# Matching a greasy, charged strand face: an antibody against lactoylglutathione lyase

The target was a bacterial lactoylglutathione lyase, an enzyme that helps clear toxic methylglyoxal. The binder was an antibody Fv, with one heavy and one light variable domain. The binding changes reported here, like the structures, are a computational model's predictions; nobody observed them in an experiment.

The site posed a mixed chemical problem. Target strands presented a greasy, aromatic surface built from I7, F30, Y37 and A50, with M54 on a neighboring helix. Around it lay charges of both signs: K2, K27 and R29 against E21, D33, E39 and E41. H32 sat in a loop among them. A binder had to cover the greasy surface while giving each charge a suitable partner.

Residues are numbered sequentially along each chain, so the numbers may differ from standard antibody schemes.

Target sequence: MKFGYTIIYVPDVQKAISFYESAFGLKLRFLHDSNQYGELETGATALAFASEDMHTINGIEATLNRPSNKAAGIEIALVTEDVVTAHAHAVASGATEITKPDQKPWGQTVSYVRDLNGVLVEICSPIE

Starting design, heavy then light: VH: DVQLQESGPSLVKPSQTLSLTCSVTGDSLTSDHWSWIRKFPGNRLEYMGYVIRFGLKAYNPSLKSRISITRDTSKNQYYLDLNSVTTEDTATYYCANFDLEYWGQGTLVTVSA VL: DIVLTQSPATLSVTPGNSVSLSCRASQSVGDFLHWYQQKSHESPRLLIKYADELESGIPSRFSGSGSGTDFTLSINSVETEDFGMYFCQQSLQDNQTFGGGTKLEIK

Predicted complex (target, then binder):
């Protein structure tokens, strides 16, 4: 078994992908023409987005991600060498700032934002 | 390592359905998306379509009325059905993953009376 | 449909010389353009993805360039093992398409 995908259910897949491209500099892998599913090029484990309608089709119920709600108990951690610049760019691109970049006792710089749908995103430096 | 292998008949009569199986080993079907491609005599490649891990499909518009791509995750296999074939469907058929990084060895299918 | 036009159709070269193969798209594909090699009796082999990213295990004499509508595959110092067919392919649309190919042959 391997960790193949993380799937975030969203109201609008194209909009979510466009947000992650602009706010975090991630690259599109593909977006299905139905707008029900798409993936970003994120290495060995894909960051993917599916339409919330896919819950109904697959017989699954889950709490939806919304900016007005408390963030779900999951985060997406994005690693970069320049956290200060990446964080500022994400906020300028429409991410909601939760914490500013802060250097942790273990040497990592860490910050948090919420994406367009309220998903918690950590922007951090490599662990060293 | 991911390996793909096509299987099915090498000869199909006009107006029949061409049916091929791709067997995938070294990875689960649900870990990727899967494609069918064919190569005509004269070295022309045609992308036929794909199925993604949720069962959503996309088909080449020129084939859309005749093609079906399905899968059986319990057998780790996916399938090509091409209806109402003619001699113009004579080609080498390949299965491949979505990024066309891993390809089967190909199987020649001849459509002939 | 996005039409990919490859030129030349055939390219004769002496081993050791360098060559460039062209692929032109009928409309912009961004960098969603990939290059494949196919030798006789073999399956296609991915060489370059996303216009300029060398696939793992492919010799560094291969390189890709371009974006939008005009793309080039370059082979520095062609080796005898490089002879065969070369195809470009776009993955921007679900209706993915291939170019007509360029045959690289010994002069």
């Amino acid at each position: 078994m391997k960790f193949g995908y993380t799937i975030i259910y969203v109201p609008d897949v194209q909009k979510a992908i466009s947000f992650y491209e602009s706010a975090f500099g991630l690259k599109l892998r593909f977006l299905h023409d139905s707008n029900q599913y798409g993936e970003l090029e994120t290495g060995a484990t894909a960051l993917a987005f599916a339409s919330e309608d896919m819950h109904t089709i697959n017989g699954i119920e889950a709490t939806l991600n919304r900016p007005s709600n408390k963030a779900a108990g999951i985060e997406i951690a994005l690693v970069t060498e320049d956290v200060v610049t990446a964080h500022a760019h994400a906020v300028a691109s429409g991410a909601t700032e939760i914490t500013k970049p802060d250097q942790k006792p273990w040497g990592q710089t860490v910050s948090y934002v919420r994406d367009l749908n309220g998903v918690l995103v950590e922007i951090c430096s490599p662990i060293e | 390592d991911v390996q793909l292998q096509e299987s099915g008949p090498s000869l199909v009569k006009p107006s029949q359905t061409l049916s091929l199986t791709c067997s995938v080993t070294g990875d689960s079907l649900t870990s990727d998306h899967w494609s069918w491609i064919r190569k005509f005599p004269g070295n022309r490649l045609e992308y036929m379509g794909y199925v993604i891990r949720f069962g959503l499909k996309a088909y080449n518009p020129s084939l859309k009325s005749r093609i079906s791509i399905t899968r059986d995750t319990s057998k780790n296999q996916y399938y090509l059905d091409l209806n109402s074939v003619t001699t113009e469907d004579t080609a080498t058929y390949y299965c491949a993953n979505f990024d066309l990084e891993y390809w089967g060895q190909g199987t020649l299918v001849t459509v002939s009376a | 449909d996005i039409v990919l036009t490859q030129s030349p159709a055939t390219l004769s070269v002496t081993p050791g010389n360098s060559v460039s193969l062209s692929c032109r798209a009928s409309q912009s594909v961004g960098d969603f353009l990939h290059w494949y090699q196919q030798k006789s009796h073999e399956s296609p082999r991915l060489l370059i993805k996303y216009a300029d990213e060398l696939e793992s295990g492919i010799p560094s004499r291969f390189s890709g360039s371009g974006s939008g509508t005009d793309f080039t595959l370059s082979i520095n110092s062609v080796e005898t093992e490089d002879f065969g067919m070369y195809f470009c392919q776009q993955s921007l649309q679900d209706n993915q398409t291939f170019g007509g190919g360029t045959k690289l042959e010994i002069k």

In the starting model, heavy I52 and F54 covered the greasy patch, and heavy F98 lay against F30. Heavy D27 and D32 formed salt bridges with K2 and R29. On the light chain, D31 paired with K27, F32 rested on L28, and Y50 contacted K27 and E41.

## Heavy R53K with light G30R and D94N

This triple mutant was predicted to be helpful and became the running best. Light D94, in CDR-L3, had bonded to the backbone of D33 while its own negative charge sat near that of D33. N94 kept the backbone bond, added one to the backbone of L31, and also touched H32. Losing the charge clash probably helped, though three mutations shared the gain. Light R30, in CDR-L1, formed a new salt bridge with E21. Heavy K53, in CDR-H2, gave up R53's polar contacts with Y37 and E39 and lay against I7 instead.

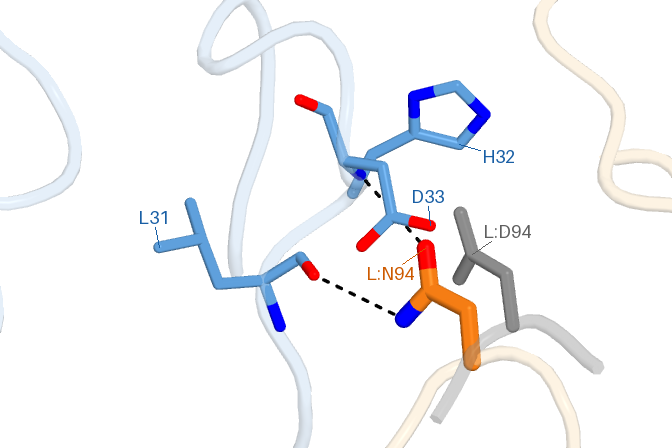
Light D94N with target residues L31, H32 and D33; the old side chain is gray, the new one orange and the target blue. In every panel, a dashed line is a polar contact in that particular model; the description keeps to bonds found in a majority of the models.

## Heavy D32A and F98L with light Y50G

The mutant scored far below the running best, which stayed in place. Heavy D32, in CDR-H1, had held R29 through a salt bridge; A32 had no charge to offer and made only slight contact with Y5. Light Y50, in CDR-L2, had covered K27 and hydrogen-bonded to E41, and G50 did neither. Heavy L98, in CDR-H3, still touched F30. The lost polar and aromatic contacts offer a likely reason for the drop, but the mutations were not separated.

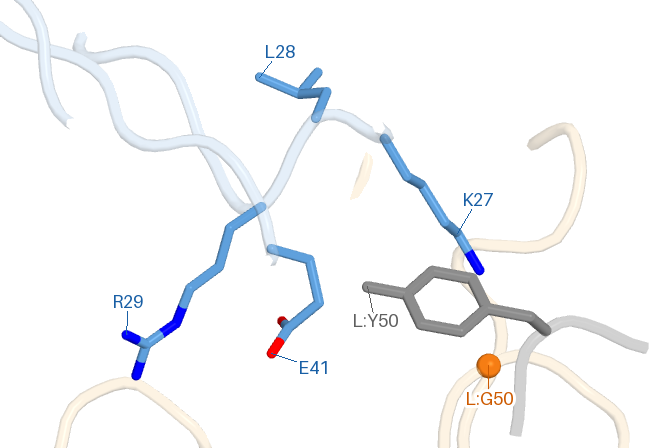
Light Y50G with target residues K27, L28, R29 and E41.

## Heavy I52V, F54L and F98Y with light Y50V

This combination ranked worse, so none of it was carried forward. In CDR-H2, heavy V52 kept F30 but lost Y37, while L54 kept Y37 and gained I7 but no longer reached A50, M54 or N58. Heavy Y98 still lay on F30. Light V50 lost contact with K27 and the hydrogen bond to E41, which a purely greasy side chain cannot make. The smaller side chains probably left the surface less well covered, but the blame could not be divided among them.

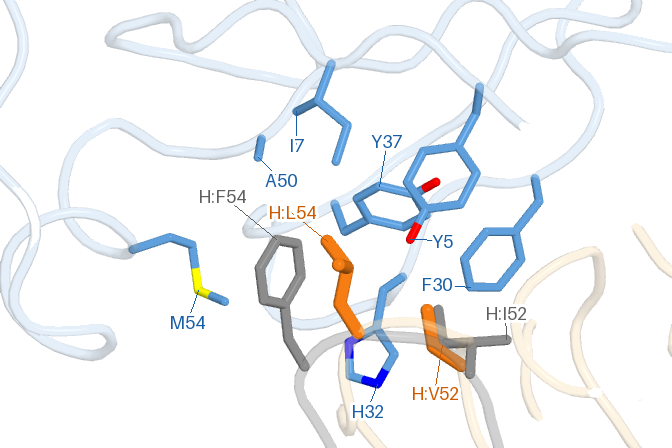
Heavy I52V and F54L with target residues Y5, I7, F30, H32, Y37, A50 and M54.

## Heavy D27E

This single mutation was predicted to be harmless, ranking about level with the running best, and D27 was retained. D27, in CDR-H1, had formed a salt bridge with K2. E27 carried the same charge on a longer side chain, yet the model showed no lasting contact for it. The direct salt bridge therefore seemed to add little by itself, perhaps because the negative charge remained in the area.

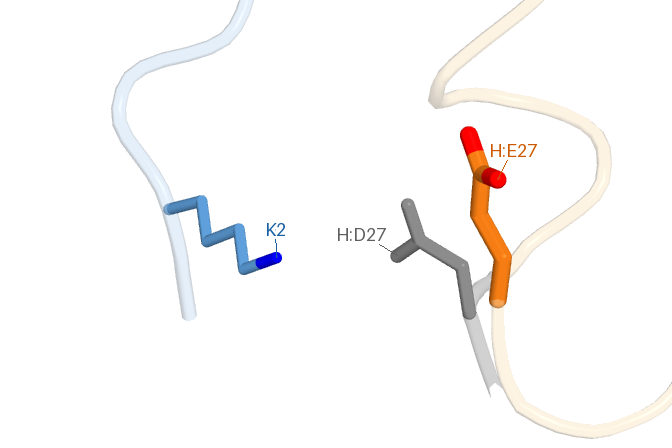
Heavy D27E with target residue K2.

## Heavy L56Q, K57Q and A58T

The mutant ranked below the running best and was set aside. All three positions lie in CDR-H2, close to H32. L56 had rested against H32, but polar Q56 made only slight contact there. The backbone hydrogen bond from K57 to H32 disappeared with Q57, although T58 gained a hydrogen bond to the same histidine. K53 also picked up a salt bridge with E39, while F54 lost M54 and H33 lost Y5. The new polar contacts apparently did not repay the lost packing.

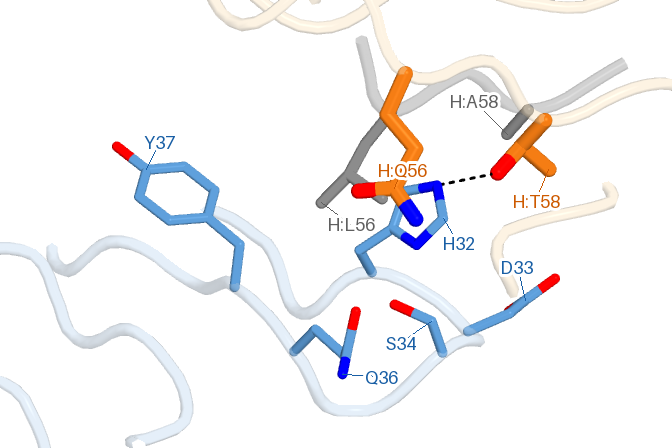
Heavy L56Q and A58T with target residues H32, D33, S34, Q36 and Y37.

## Heavy A58I and F98M with light F32Y

This mutant was predicted to be harmful, leaving the running best unchanged. Several direct contacts had actually grown: heavy I58 rested on H32, M98 touched both R29 and F30, and light Y32 kept L28 while adding a hydrogen bond to its backbone. Elsewhere, heavy Y50 came away from H32, and light N94 lost its contacts with D33. The added bulk may have shifted neighboring residues, but the model did not show which mutation was responsible.

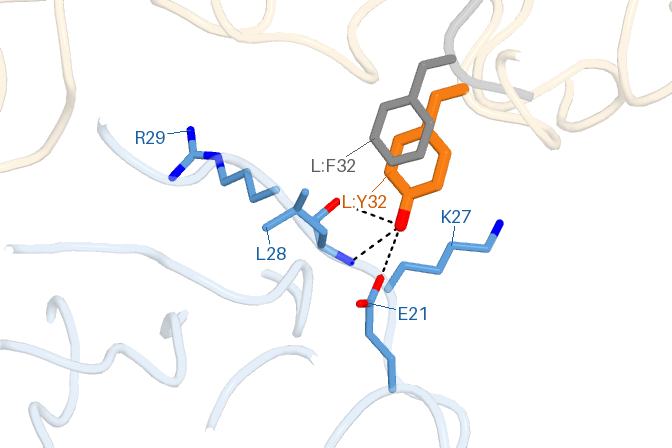
Light F32Y with target residues E21, K27, L28 and R29.

## Heavy F54L and L56I with light F32W

The mutant fell far below the running best and was not kept. The model could not settle on a reliable way for it to bind, so its individual contacts cannot be interpreted. Before the change, F54 had covered Y37, A50, M54 and N58, L56 had rested on H32, and light F32 had rested on L28. All three replacements were still hydrophobic, so greasiness alone was evidently not enough. Which change mattered most remained open.

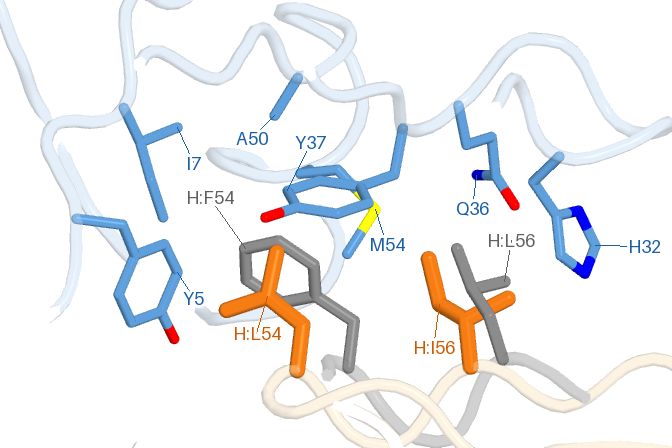
Heavy F54L and L56I with target residues Y5, I7, H32, Q36, Y37, A50 and M54.

## Heavy G55D

This lone mutation was predicted to be helpful, and D55 joined the running best. Neither G55 nor D55, at the same point in CDR-H2, held a lasting contact with the target. Nearby, I52 exchanged Y37 for H32, and K53 gained contact with Y37. Those small shifts accompanied the improvement but do not clearly explain it.

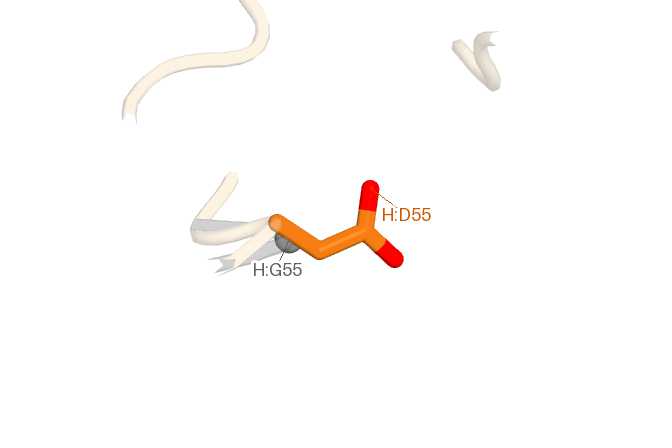
Heavy G55D, with no target residue close enough to be drawn.

## Heavy Y50F and I52V with light D31S and F32H

The four mutations together ranked better than the running best and replaced it. Heavy F50 kept its ring against H32 without tyrosine's hydroxyl, and V52 stayed on F30 while giving up H32. In CDR-L1, S31 lost the salt bridge with K27, leaving only slight contact. Light H32 exchanged F32's packing on L28 for a hydrogen bond to that residue's backbone. That polar bond may have contributed, but the gain belonged to the set.

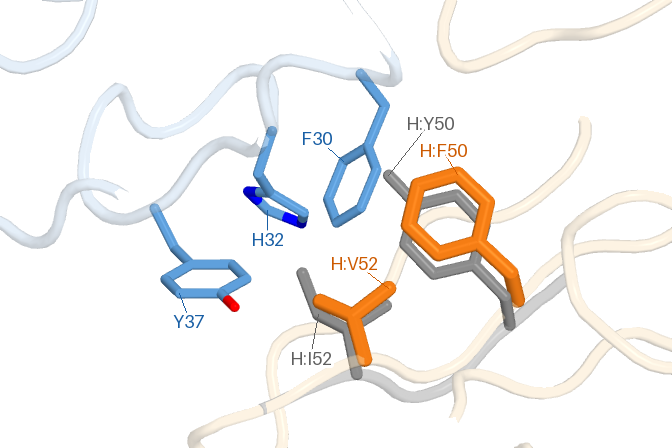
Heavy Y50F and I52V with target residues F30, H32 and Y37.

## Heavy T30S with light H32N and N94D

This mutant was predicted to be strongly harmful, and the running best stood. Light D94 kept its bond to the backbone of D33 but lost the one to L31, and it again placed a negative charge beside D33. Light N32 preserved the hydrogen bond to the backbone of L28. Heavy S30 lost the backbone hydrogen bond that T30 had made to Y5. Farther away, light Y50 lost its hydrogen bond to E41. Charge repulsion at D33 was a plausible part of the cost, but not a proven one.

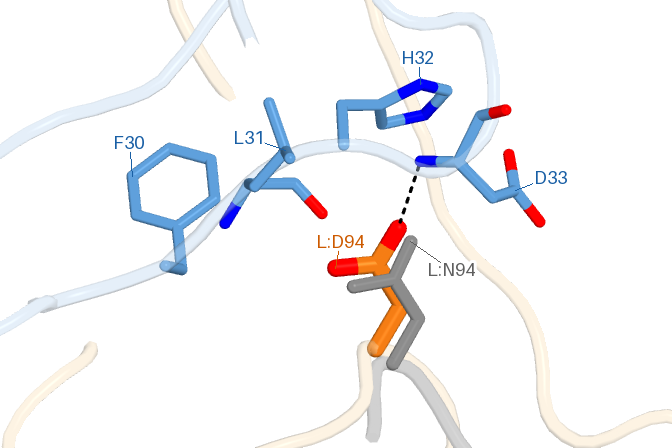
Light N94D with target residues F30, L31, H32 and D33.

## Heavy T30S with light N94D and Q96H

The mutant scored below the running best, so its mutations were dropped. As before, D94 lost the bond to the backbone of L31 and brought its charge close to D33, while S30 lost the backbone bond to Y5. Light Q96, in CDR-L3, had no lasting target contact, and neither did H96. The unfavorable charge at position 94 again offered a reasonable explanation, though this mutant could not isolate it.

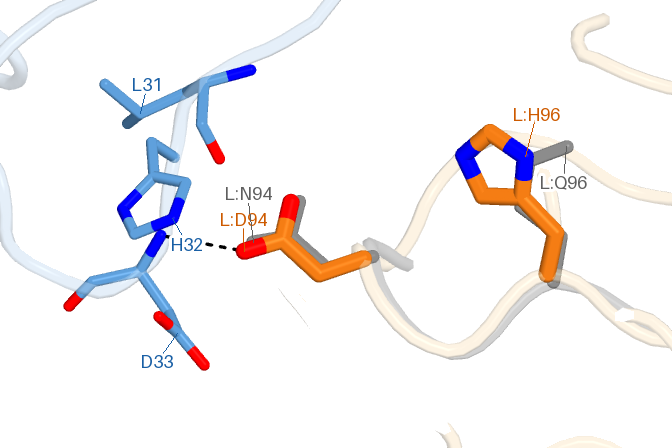
Light N94D and Q96H with target residues L31, H32 and D33.

## Heavy D27Y, F50M and F98W with light Y50K

This set ranked worse and was not carried forward. Heavy Y27 lost the salt bridge with K2, and M50 lost the aromatic contact with H32. W98 reached R29 as well as F30. Light K50 gave up Y50's contacts with K27 and E41 for a hydrogen bond to the backbone of L28. Placing another positive charge near K27 may have been unfavorable, but the four effects could not be untangled.

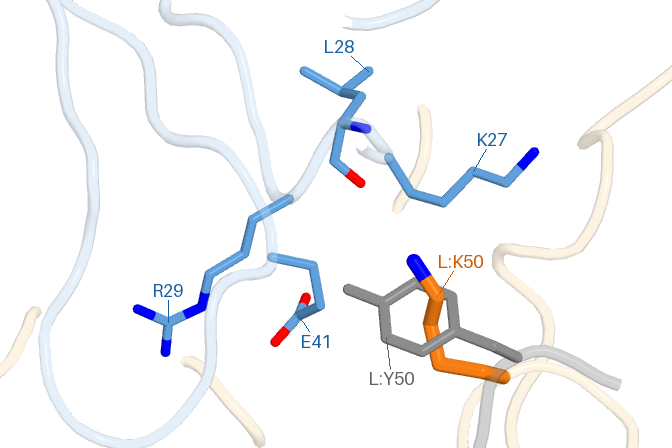
Light Y50K with target residues K27, L28, R29 and E41.

## Light H32N

On its own, this mutation was predicted to be harmful, so H32 stayed. Both H32 and N32 hydrogen-bonded to the backbone of L28, so that bond does not account for the drop. Light N94 even gained a hydrogen bond to D33. On the heavy chain, however, F50 moved from H32 to F30, K53 lost Y37, and L56 lost Q36. The smaller asparagine may have supported the surrounding arrangement less well.

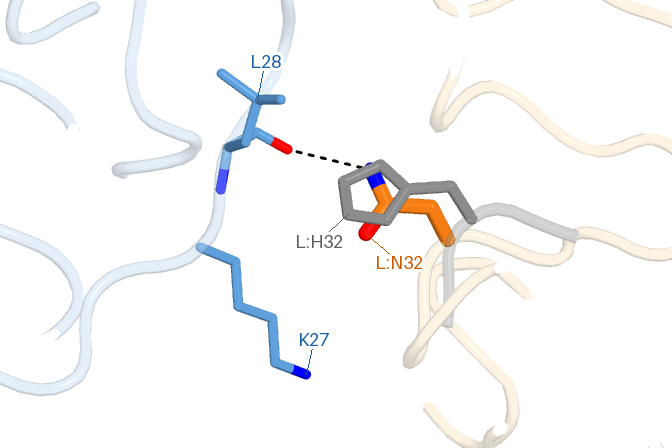
Light H32N with target residues K27 and L28.

## Light N94D

Tested alone, this mutation scored below the running best, and N94 was retained. D94 still touched H32 and D33 and still bonded to the backbone of D33. What changed was the lost bond to the backbone of L31 and the return of a negative charge beside D33. With nothing else mutated, the penalty could be assigned to this substitution, most likely through charge repulsion and the missing bond.

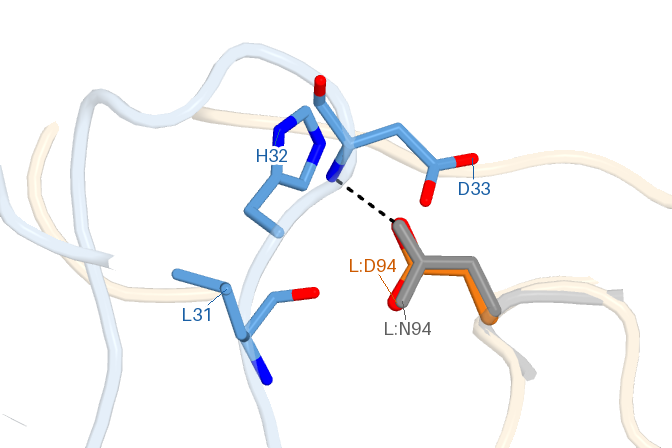
Light N94D with target residues L31, H32 and D33.

## The resulting design

The overall best was the mutant that introduced heavy Y50F and I52V with light D31S and F32H, built on the earlier R53K, G55D, G30R and D94N. It was predicted to rank far better than the starting design, with a confidently modeled interface.

Final design, heavy then light: VH: DVQLQESGPSLVKPSQTLSLTCSVTGDSLTSDHWSWIRKFPGNRLEYMGFVVKFDLKAYNPSLKSRISITRDTSKNQYYLDLNSVTTEDTATYYCANFDLEYWGQGTLVTVSA VL: DIVLTQSPATLSVTPGNSVSLSCRASQSVRSHLHWYQQKSHESPRLLIKYADELESGIPSRFSGSGSGTDFTLSINSVETEDFGMYFCQQSLQNNQTFGGGTKLEIK

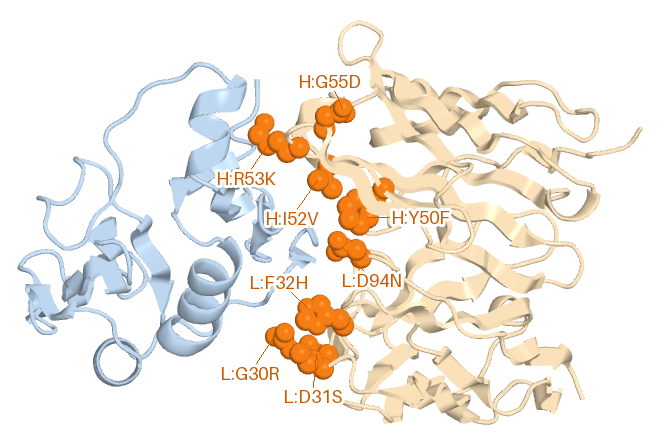
The whole final complex, with the target pale blue, the binder pale orange and side chains that differ from the start shown as orange spheres.

## What this target wants from a binder

The predictions favor a broad hydrophobic and aromatic surface on the heavy chain. F54 covered Y37, A50 and M54, and both mutants with leucine there ranked worse, though always alongside other changes. An aromatic residue at heavy 50 suited H32, and F98 suited F30. Every replacement tried at 98 came in a losing set despite keeping F30, so contact alone is a poor guide. Valine at heavy 52 appeared in both a losing and a winning set, so it is best judged in context.

Charge needs equal care. Heavy D32 opposite R29 and light R30 opposite E21 are sensible pairings, although neither was tested alone. The salt bridge from heavy D27 to K2 looked dispensable when glutamate replaced aspartate. The clearest polar lesson lies at light 94: the predictions favor neutral asparagine, and aspartate beside D33 is best avoided.

Light Y50 combined contact with K27 and a hydrogen bond to E41; glycine, valine and lysine all lost both, always in losing sets. At light 32, histidine was favored over asparagine in a direct test. Heavy D55 also helped by itself, for reasons the contacts leave unclear. Near H32, the predictions favor keeping heavy L56 and K57, and being wary of polar swaps or extra bulk in that stretch.